The target is a SirA-like protein from Bacillales, or possibly one domain of it: MSIKKQDQVLVSGSLDVRGESCPYPELYTLDAIKQLESGQILEVIADCPQSFINVPESAEKHGHKVLNTVKNGSTSYFYIQVK

The starting binder is a nanobody (VHH): QVQLVESGGALVQPGGSLRLSCAASGFTSSIFTTRWYRQAPGKEREWVAAIHRIDSGTTYEDSVKGRFTISRDDARNTVYLQMNSLKPEDTAVYYCAARTFSIDASPRNEEKYNHWGQGTQVTVSS

This is the structural model for those sequences.
């Protein structure tokens, strides 16, 4: 099966943390990753301004791969592959 | 399949106290955050308080800080909102809401992560 452009990423789980203040989006992202297996992809949906930086930074610091980051208005979407 | 049921709403005099309960059932996954919201007639729904599973941290909207306390009893799967020093402006329908994480073979099931109760009426009037 060929993978289309990255806006059609298949995900293994989705975490909606809109309305959560910092640092909780980052903390919940790491917690959700622990429930996934290597290679699985997590979508994270957040609207805390600092999450645009903090979520992908924290994921990378823990060895995970940020496949894509999309911002649509105040909402950010992160696609993180578990290492 | 997750069900949240609020209870404890009543008519009270100004200065009085109430404790609201949000009982949860039907969980197959952990609740990350439980929040209380309220909506007064003719007003937008507003956030009131939150409790976070990961660190048991609590946060409050400024107008209720010092008067309201959110807590949880994991053994009973229940979250409480203790409301003290009640004022007429606290009159509203109070809703609890819970957020969960779900690993699912069908991606983009965002609606399954947010669960709402039906609400309980709190009226503060002399």
């Amino acid at each position: 099966m060929s993978i289309k452009k990255q806006d059609q990423v298949l995900v293994s789980g989705s975490l909606d943390v809109r309305g959560e203040s910092c640092p909780y989006p980052e903390l919940y992202t790491l917690d959700a990753i622990k429930q996934l297996e290597s290679g699985q992809i997590l979508e994270v949906i957040a609207d805390c301004p600092q999450s645009f930086i903090n979520v992908p930074e924290s994921a990378e610091k823990h060895g995970h791969k940020v496949l894509n980051t999309v911002k649509n208005g105040s909402t950010s979407y992160f696609y993180i592959q578990v290492k | 399949q997750v069900q949240l049921v609020e209870s404890g709403g009543a008519l009270v005099q100004p200065g009085g106290s109430l404790r609201l309960s949000c009982a949860a059932s039907g969980f197959t996954s952990s609740i990350f955050t439980t929040r209380w919201y309220r909506q007064a007639p003719g007003k937008e729904r507003e956030w009131v308080a939150a409790i976070h599973r990961i660190d048991s941290g609590t946060t409050y909207e400024d107008s209720v800080k010092g008067r309201f306390t959110i807590s949880r009893d994991d053994a009973r799967n229940t979250v409480y909102l203790q409301m003290n020093s009640l004022k007429p402006e606290d009159t509203a329908v109070y809703y609890c809401a819970a957020r969960t994480f779900s690993i699912d073979a069908s991606p983009r099931n965002e609606e399954k992560y947010n669960h709402w109760g039906q609400g309980t009426q709190v009226t503060v009037s002399s």

The site spans a helical face of the target, bearing Tyr24, Tyr28, Asp31 and Gln35, a strand that includes Ser14, Leu15 and Asp16, and a loop carrying Arg18 and Glu20. Residues are numbered sequentially along each chain, not by an antibody scheme. All structures and outcomes here are computed, and none is measured. Each candidate is compared with its parent, the best design so far.

The first candidate, E110D, shortens a CDR3 glutamate that has no lasting contact with the target. It would seem to leave predicted affinity where it was. Aspartate finds no steady partner either, which probably explains the tie, and the starting design remains the parent.

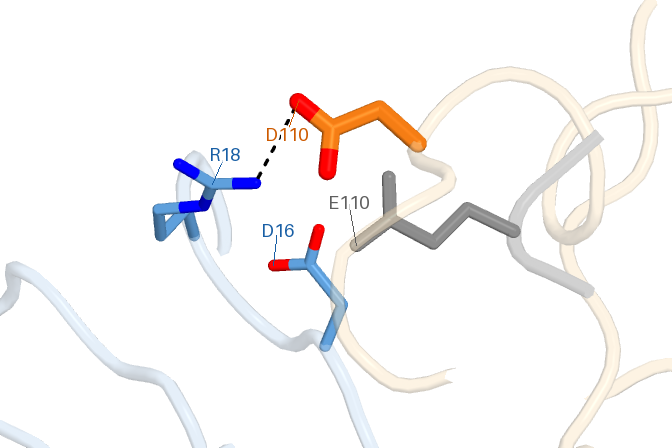
E110D near target Asp16 and Arg18, with the old binder laid onto the new pose, the old side chain gray, the new one orange and target residues blue. Throughout, dashed lines are the polar contacts of just the one model drawn; the text counts only contacts that most of the models share.

R99A/D104P alters two CDR3 residues. Arg99 hydrogen-bonds to the target backbone at Asp16 and Arg18 and forms a salt bridge with Glu20, while binder Asp104 grazes target Ser12. With this pair, predicted affinity falls. No reliable pose emerges, so lost arginine bonds and a loop constrained by proline are both only possible causes.

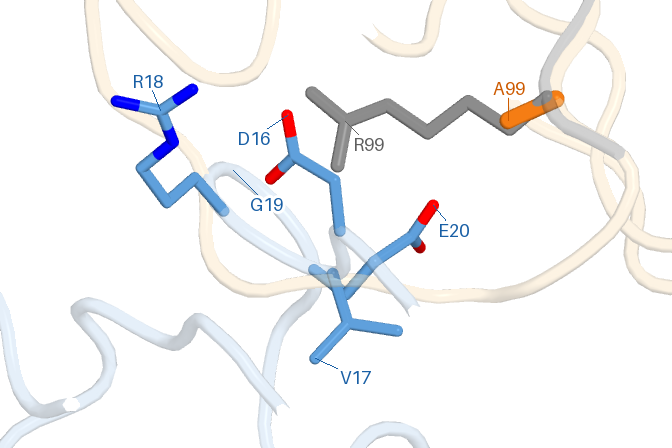
R99A laid onto the parent's pose, beside target Asp16, Arg18 and Glu20.

F32I replaces a CDR1 phenylalanine that rests against target Leu15 and Tyr28 and makes a backbone hydrogen bond to the latter. The modelled interface is likely better than the parent's. Ile32 keeps both interactions with Tyr28, and the pose shifts so that binder Arg99 lies against target Val17 and Glu20. The smaller side chain may let the binder settle more favorably. F32I is carried forward.

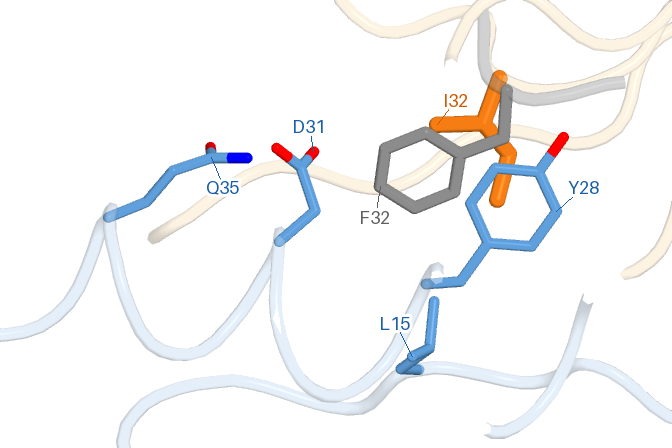
F32I with target Leu15, Tyr28, Asp31 and Gln35.

I32F/G57L restores the ring beside target Tyr28 and gives a side chain to Gly57, which skims target Tyr24 from CDR2. For this variant, computed affinity drops. Phe32 reaches target Leu15, Val17, Glu20 and Tyr28, and Leu57 meets Tyr24, but the pose moves and binder Arg35, Ile54 and Phe101 each lose a contact. The added bulk may disturb the fit, though neither substitution can be blamed alone.

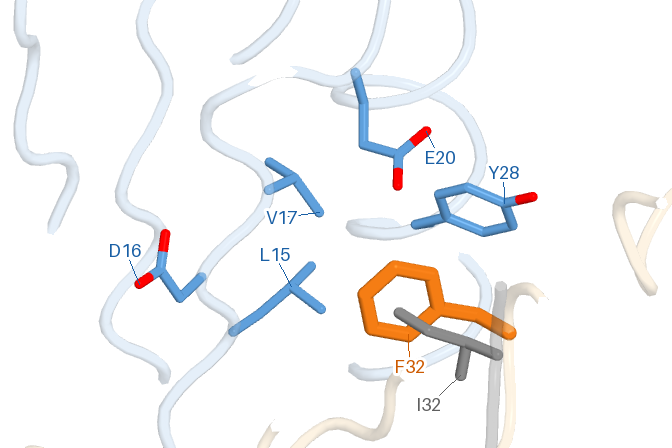
I32F among target Leu15, Val17, Glu20 and Tyr28.

R35Q removes a CDR1 arginine that pairs with target Glu20 and hydrogen-bonds to the backbone of Gly19. The substitution appears to leave predicted affinity higher. The new glutamine makes no steady contact, but in the shifted pose binder Ser29 hydrogen-bonds to target Gln35 and binder Ile32 reaches target Leu15, while binder Thr33 loses its hydrogen bonds. Giving up a salt bridge may permit a better overall placement. R35Q joins the parent.

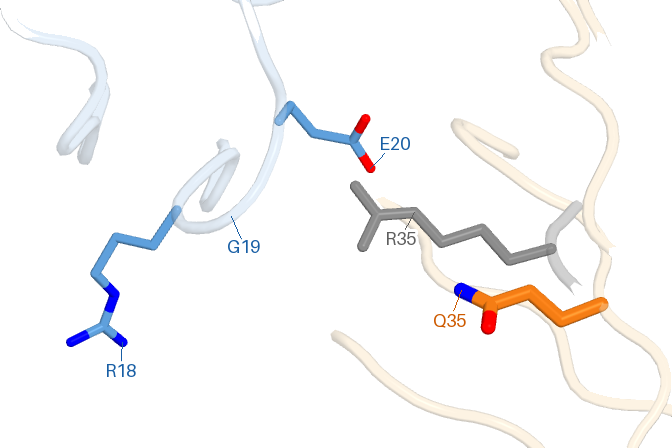
R35Q opposite target Arg18, Gly19 and Glu20.

F101D puts an acid in place of the CDR3 ring that lies on target Leu15, Ala32 and Gln35. With F101D, expected affinity falls sharply. The complex has no dependable pose, plausibly because a short, charged side chain cannot cover this largely nonpolar patch and is costly to strip of water.

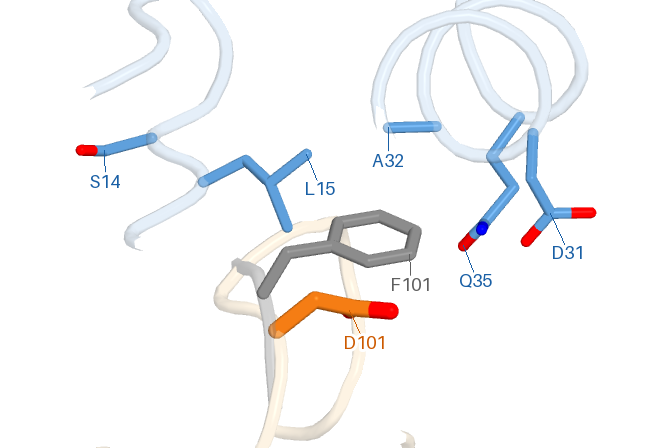
F101D with target Leu15, Asp31, Ala32 and Gln35.

G57E/I103T changes two peripheral residues: Gly57 brushes target Tyr24, and Ile103 in CDR3 brushes target Ser12, Gly13 and Leu36. The predicted interface is probably on a par with the parent's. Both replacements touch the same partners just as lightly, suggesting little burial at either position. Neither is kept.

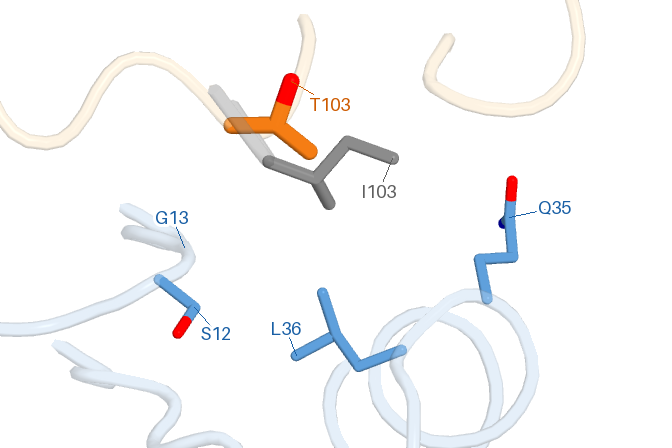
I103T near target Ser12, Gly13 and Leu36.

G57A adds only a methyl group to the glycine beside target Tyr24. For this candidate, modelled affinity stays level. Alanine still hardly reaches the ring, and a salt bridge from binder Arg108 to target Glu43 disappears without evident cost. The parent is unchanged.

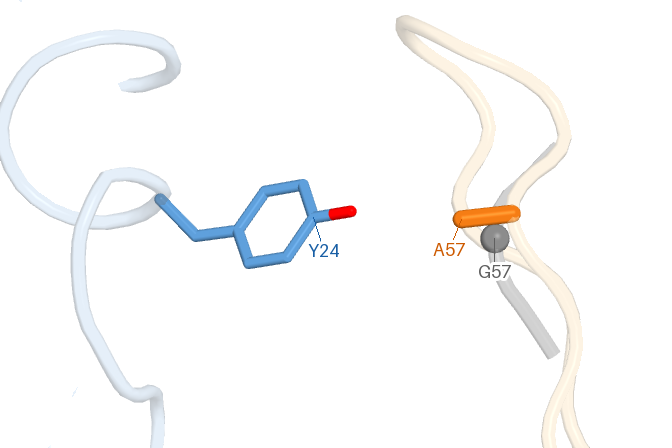
G57A beside target Tyr24.

I32F is now tried alone, replacing an isoleucine that contacts target Leu15 and Tyr28. It would seem to leave predicted affinity far lower. The ring adds contact with target Val17, but CDR2 loses hydrogen bonds from His52 to target Glu20 and from the Arg53 and Ile54 backbones to target Tyr28. As the earlier changes at this position also suggest, phenylalanine may gain local contact at the expense of the wider fit.

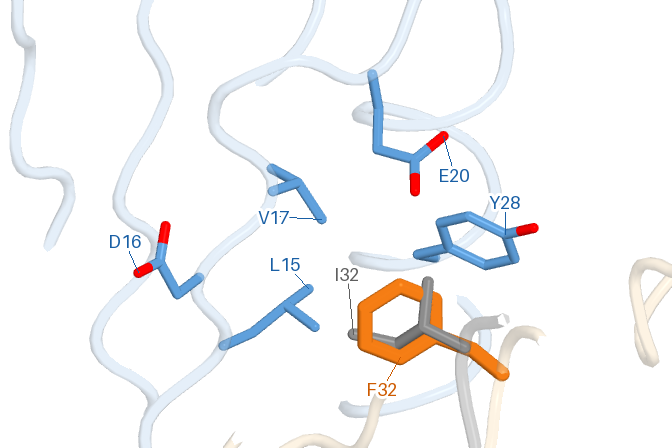
I32F with target Leu15, Val17, Glu20 and Tyr28.

R99Q/P107G returns to CDR3. Here Arg99 bonds to the target backbone and forms salt bridges with Asp16 and Glu20, while binder Pro107 leans on target Lys4. With these substitutions, computed affinity declines. Gln99 only grazes Glu20, Gly107 has no stable partner, and binder Tyr113 loses its packing. Removing a positive charge beside two acids is a plausible cause, although a more flexible loop could contribute.

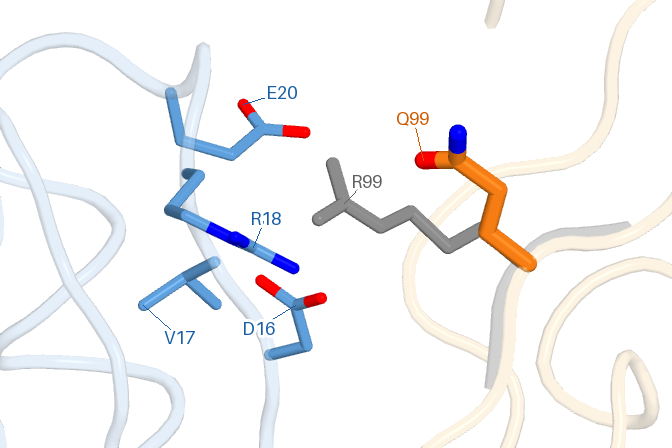
R99Q facing target Asp16, Val17, Arg18 and Glu20.

S102T/I103T places two threonines in CDR3. Ser102 shares a backbone hydrogen bond with target Ser14, and Ile103 lightly touches target Ser12, Gly13 and Leu36. The modelled interface likely improves on the parent's. Thr102 keeps the bond and also packs against Ser14, Thr103 stays peripheral, and binder Glu110 gains a salt bridge to target Arg18 while nearing the like-charged Asp16. Threonine's branched side chain favors an extended backbone, which may suit pairing with the target strand, but S102T is not tested alone. Both substitutions are carried forward.

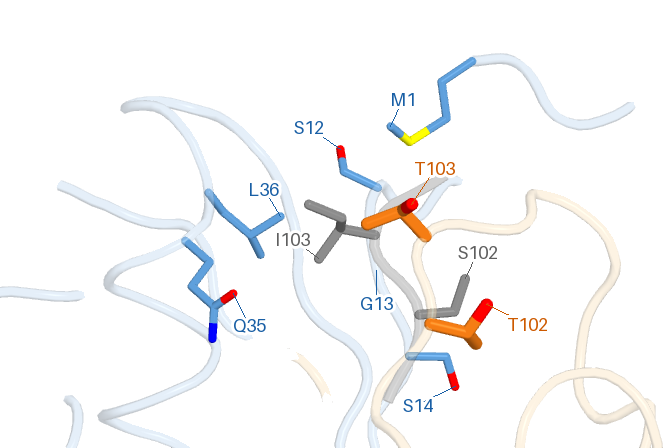
S102T/I103T along target Ser12, Gly13, Ser14 and Leu36.

T103M lengthens the side chain that skirts target Ser12, Gly13 and Leu36. For this variant, expected affinity holds steady. Methionine packs against Leu36, but the bridge from binder Glu110 to target Arg18 is lost. Gains and losses may cancel, and Thr103 stays.

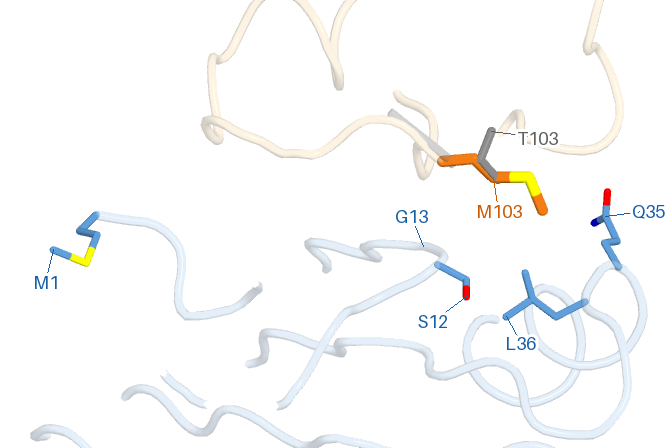
T103M near target Ser12, Gly13, Gln35 and Leu36.

T102F/Y113R replaces two CDR3 residues on the target strand. Thr102 holds Ser14, while Tyr113 hydrogen-bonds to that serine and covers both it and target Asp16. The pair appears to leave predicted affinity much lower. Phe102 retains only the backbone bond, and Arg113 pairs with Asp16 but approaches the positive target Arg18. Lost packing on Ser14 and charge repulsion may both contribute.

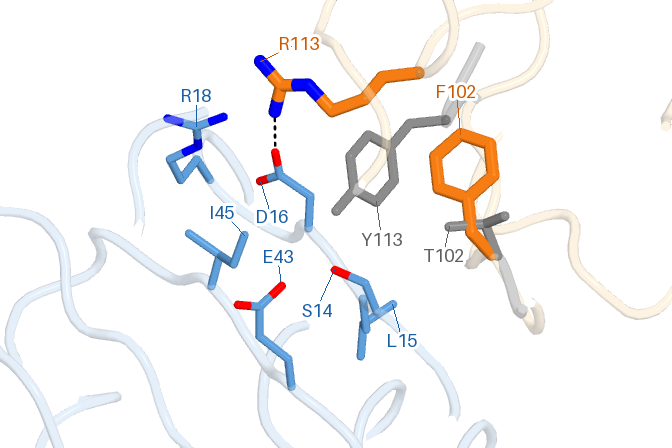
T102F/Y113R with target Ser14, Asp16 and Arg18.

F101Y adds a hydroxyl to the ring seated on target Leu15, Ala32 and Gln35. With F101Y, modelled affinity drops steeply. Tyr101 keeps those contacts and hydrogen-bonds to target Asp31, while binder Ser29 loses its backbone bond and binder Thr102 its packing. Taken with F101D, this suggests that the patch accommodates polar groups poorly, even when they find a partner.

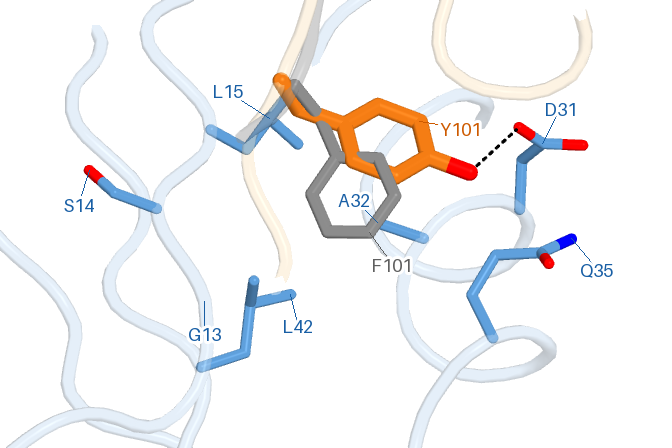
F101Y among target Leu15, Asp31, Ala32 and Gln35.

D55F/Y113K replaces a CDR2 aspartate that touches and hydrogen-bonds to target Tyr24, along with the tyrosine over target Ser14 and Asp16. The predicted interface is likely far worse than the parent's. No trustworthy pose is available to explain this, although each substitution removes a group that made a hydrogen bond.

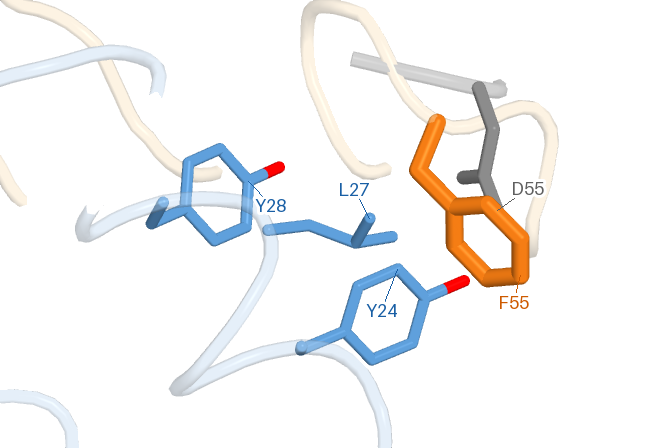
D55F laid onto the parent's pose, near target Tyr24, Leu27 and Tyr28.

Y113W sets a larger ring, without the hydroxyl, where tyrosine meets target Ser14 and Asp16. For this candidate, computed affinity falls. Tryptophan covers both residues but lacks the hydrogen bond to Ser14, and binder Glu110 loses its salt bridge. Aromatic packing alone seems insufficient here.

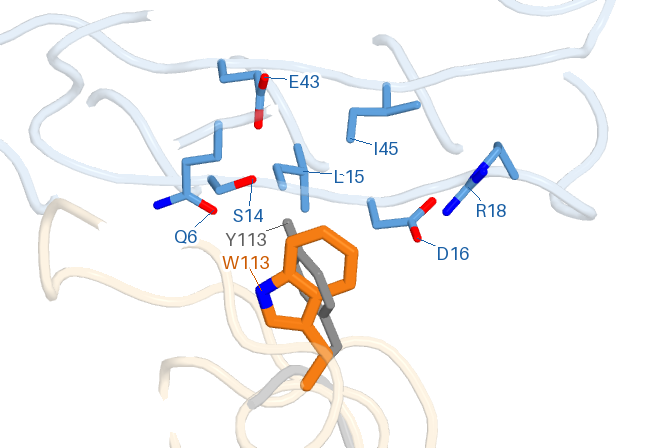
Y113W over target Ser14, Asp16 and Arg18.

R53W replaces a CDR2 arginine that forms a salt bridge with target Asp31 and a backbone hydrogen bond to target Tyr28. It would seem to leave predicted affinity far lower. Trp53 merely skims Tyr28, and its binder neighbors His52 and Ile54 lose hydrogen bonds too. The bulky, neutral ring cannot pair with the acid's charge and probably unsettles the loop.

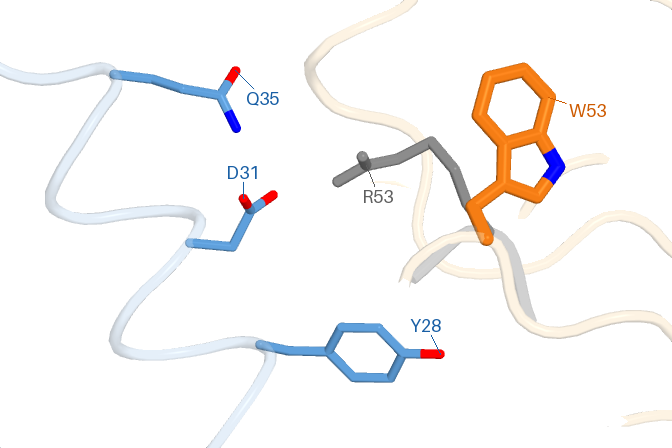
R53W beside target Tyr28, Asp31 and Gln35.

The best design carries F32I/R35Q/S102T/I103T. Its interface is modelled with confidence, and it is predicted to bind far better than the starting nanobody: QVQLVESGGALVQPGGSLRLSCAASGFTSSIITTQWYRQAPGKEREWVAAIHRIDSGTTYEDSVKGRFTISRDDARNTVYLQMNSLKPEDTAVYYCAARTFTTDASPRNEEKYNHWGQGTQVTVSS

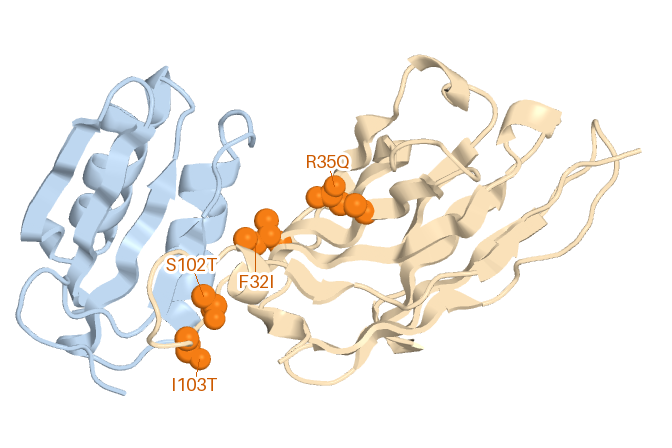
The whole final complex, with the target pale blue, the binder pale orange and the side chains that differ from the start as orange spheres.

On the target's helical face, the predictions favor closely fitted nonpolar side chains: binder Phe101 over target Leu15, Ala32 and Gln35, and a compact Ile32 against target Leu15 and Tyr28. They also favor Arg53 opposite target Asp31. Binder His52, Ile54 and Asp55 complete the contacts around target Tyr24 and Tyr28, though none is tested alone.

Along the target strand, the favored binder pairs its backbone with Ser14 through Thr102, offers both a ring and a hydroxyl through Tyr113, and keeps a positive Arg99 near target Asp16. The evidence for positions 99 and 102 comes only from paired substitutions. Glutamine is preferred to arginine at binder position 35, while positions 57 and 103 tolerate some variety.

The predictions argue against polar groups at binder position 101, phenylalanine at 32, and tryptophan at 53 or 113. They favor an added contact only if the rest of the interface stays well seated.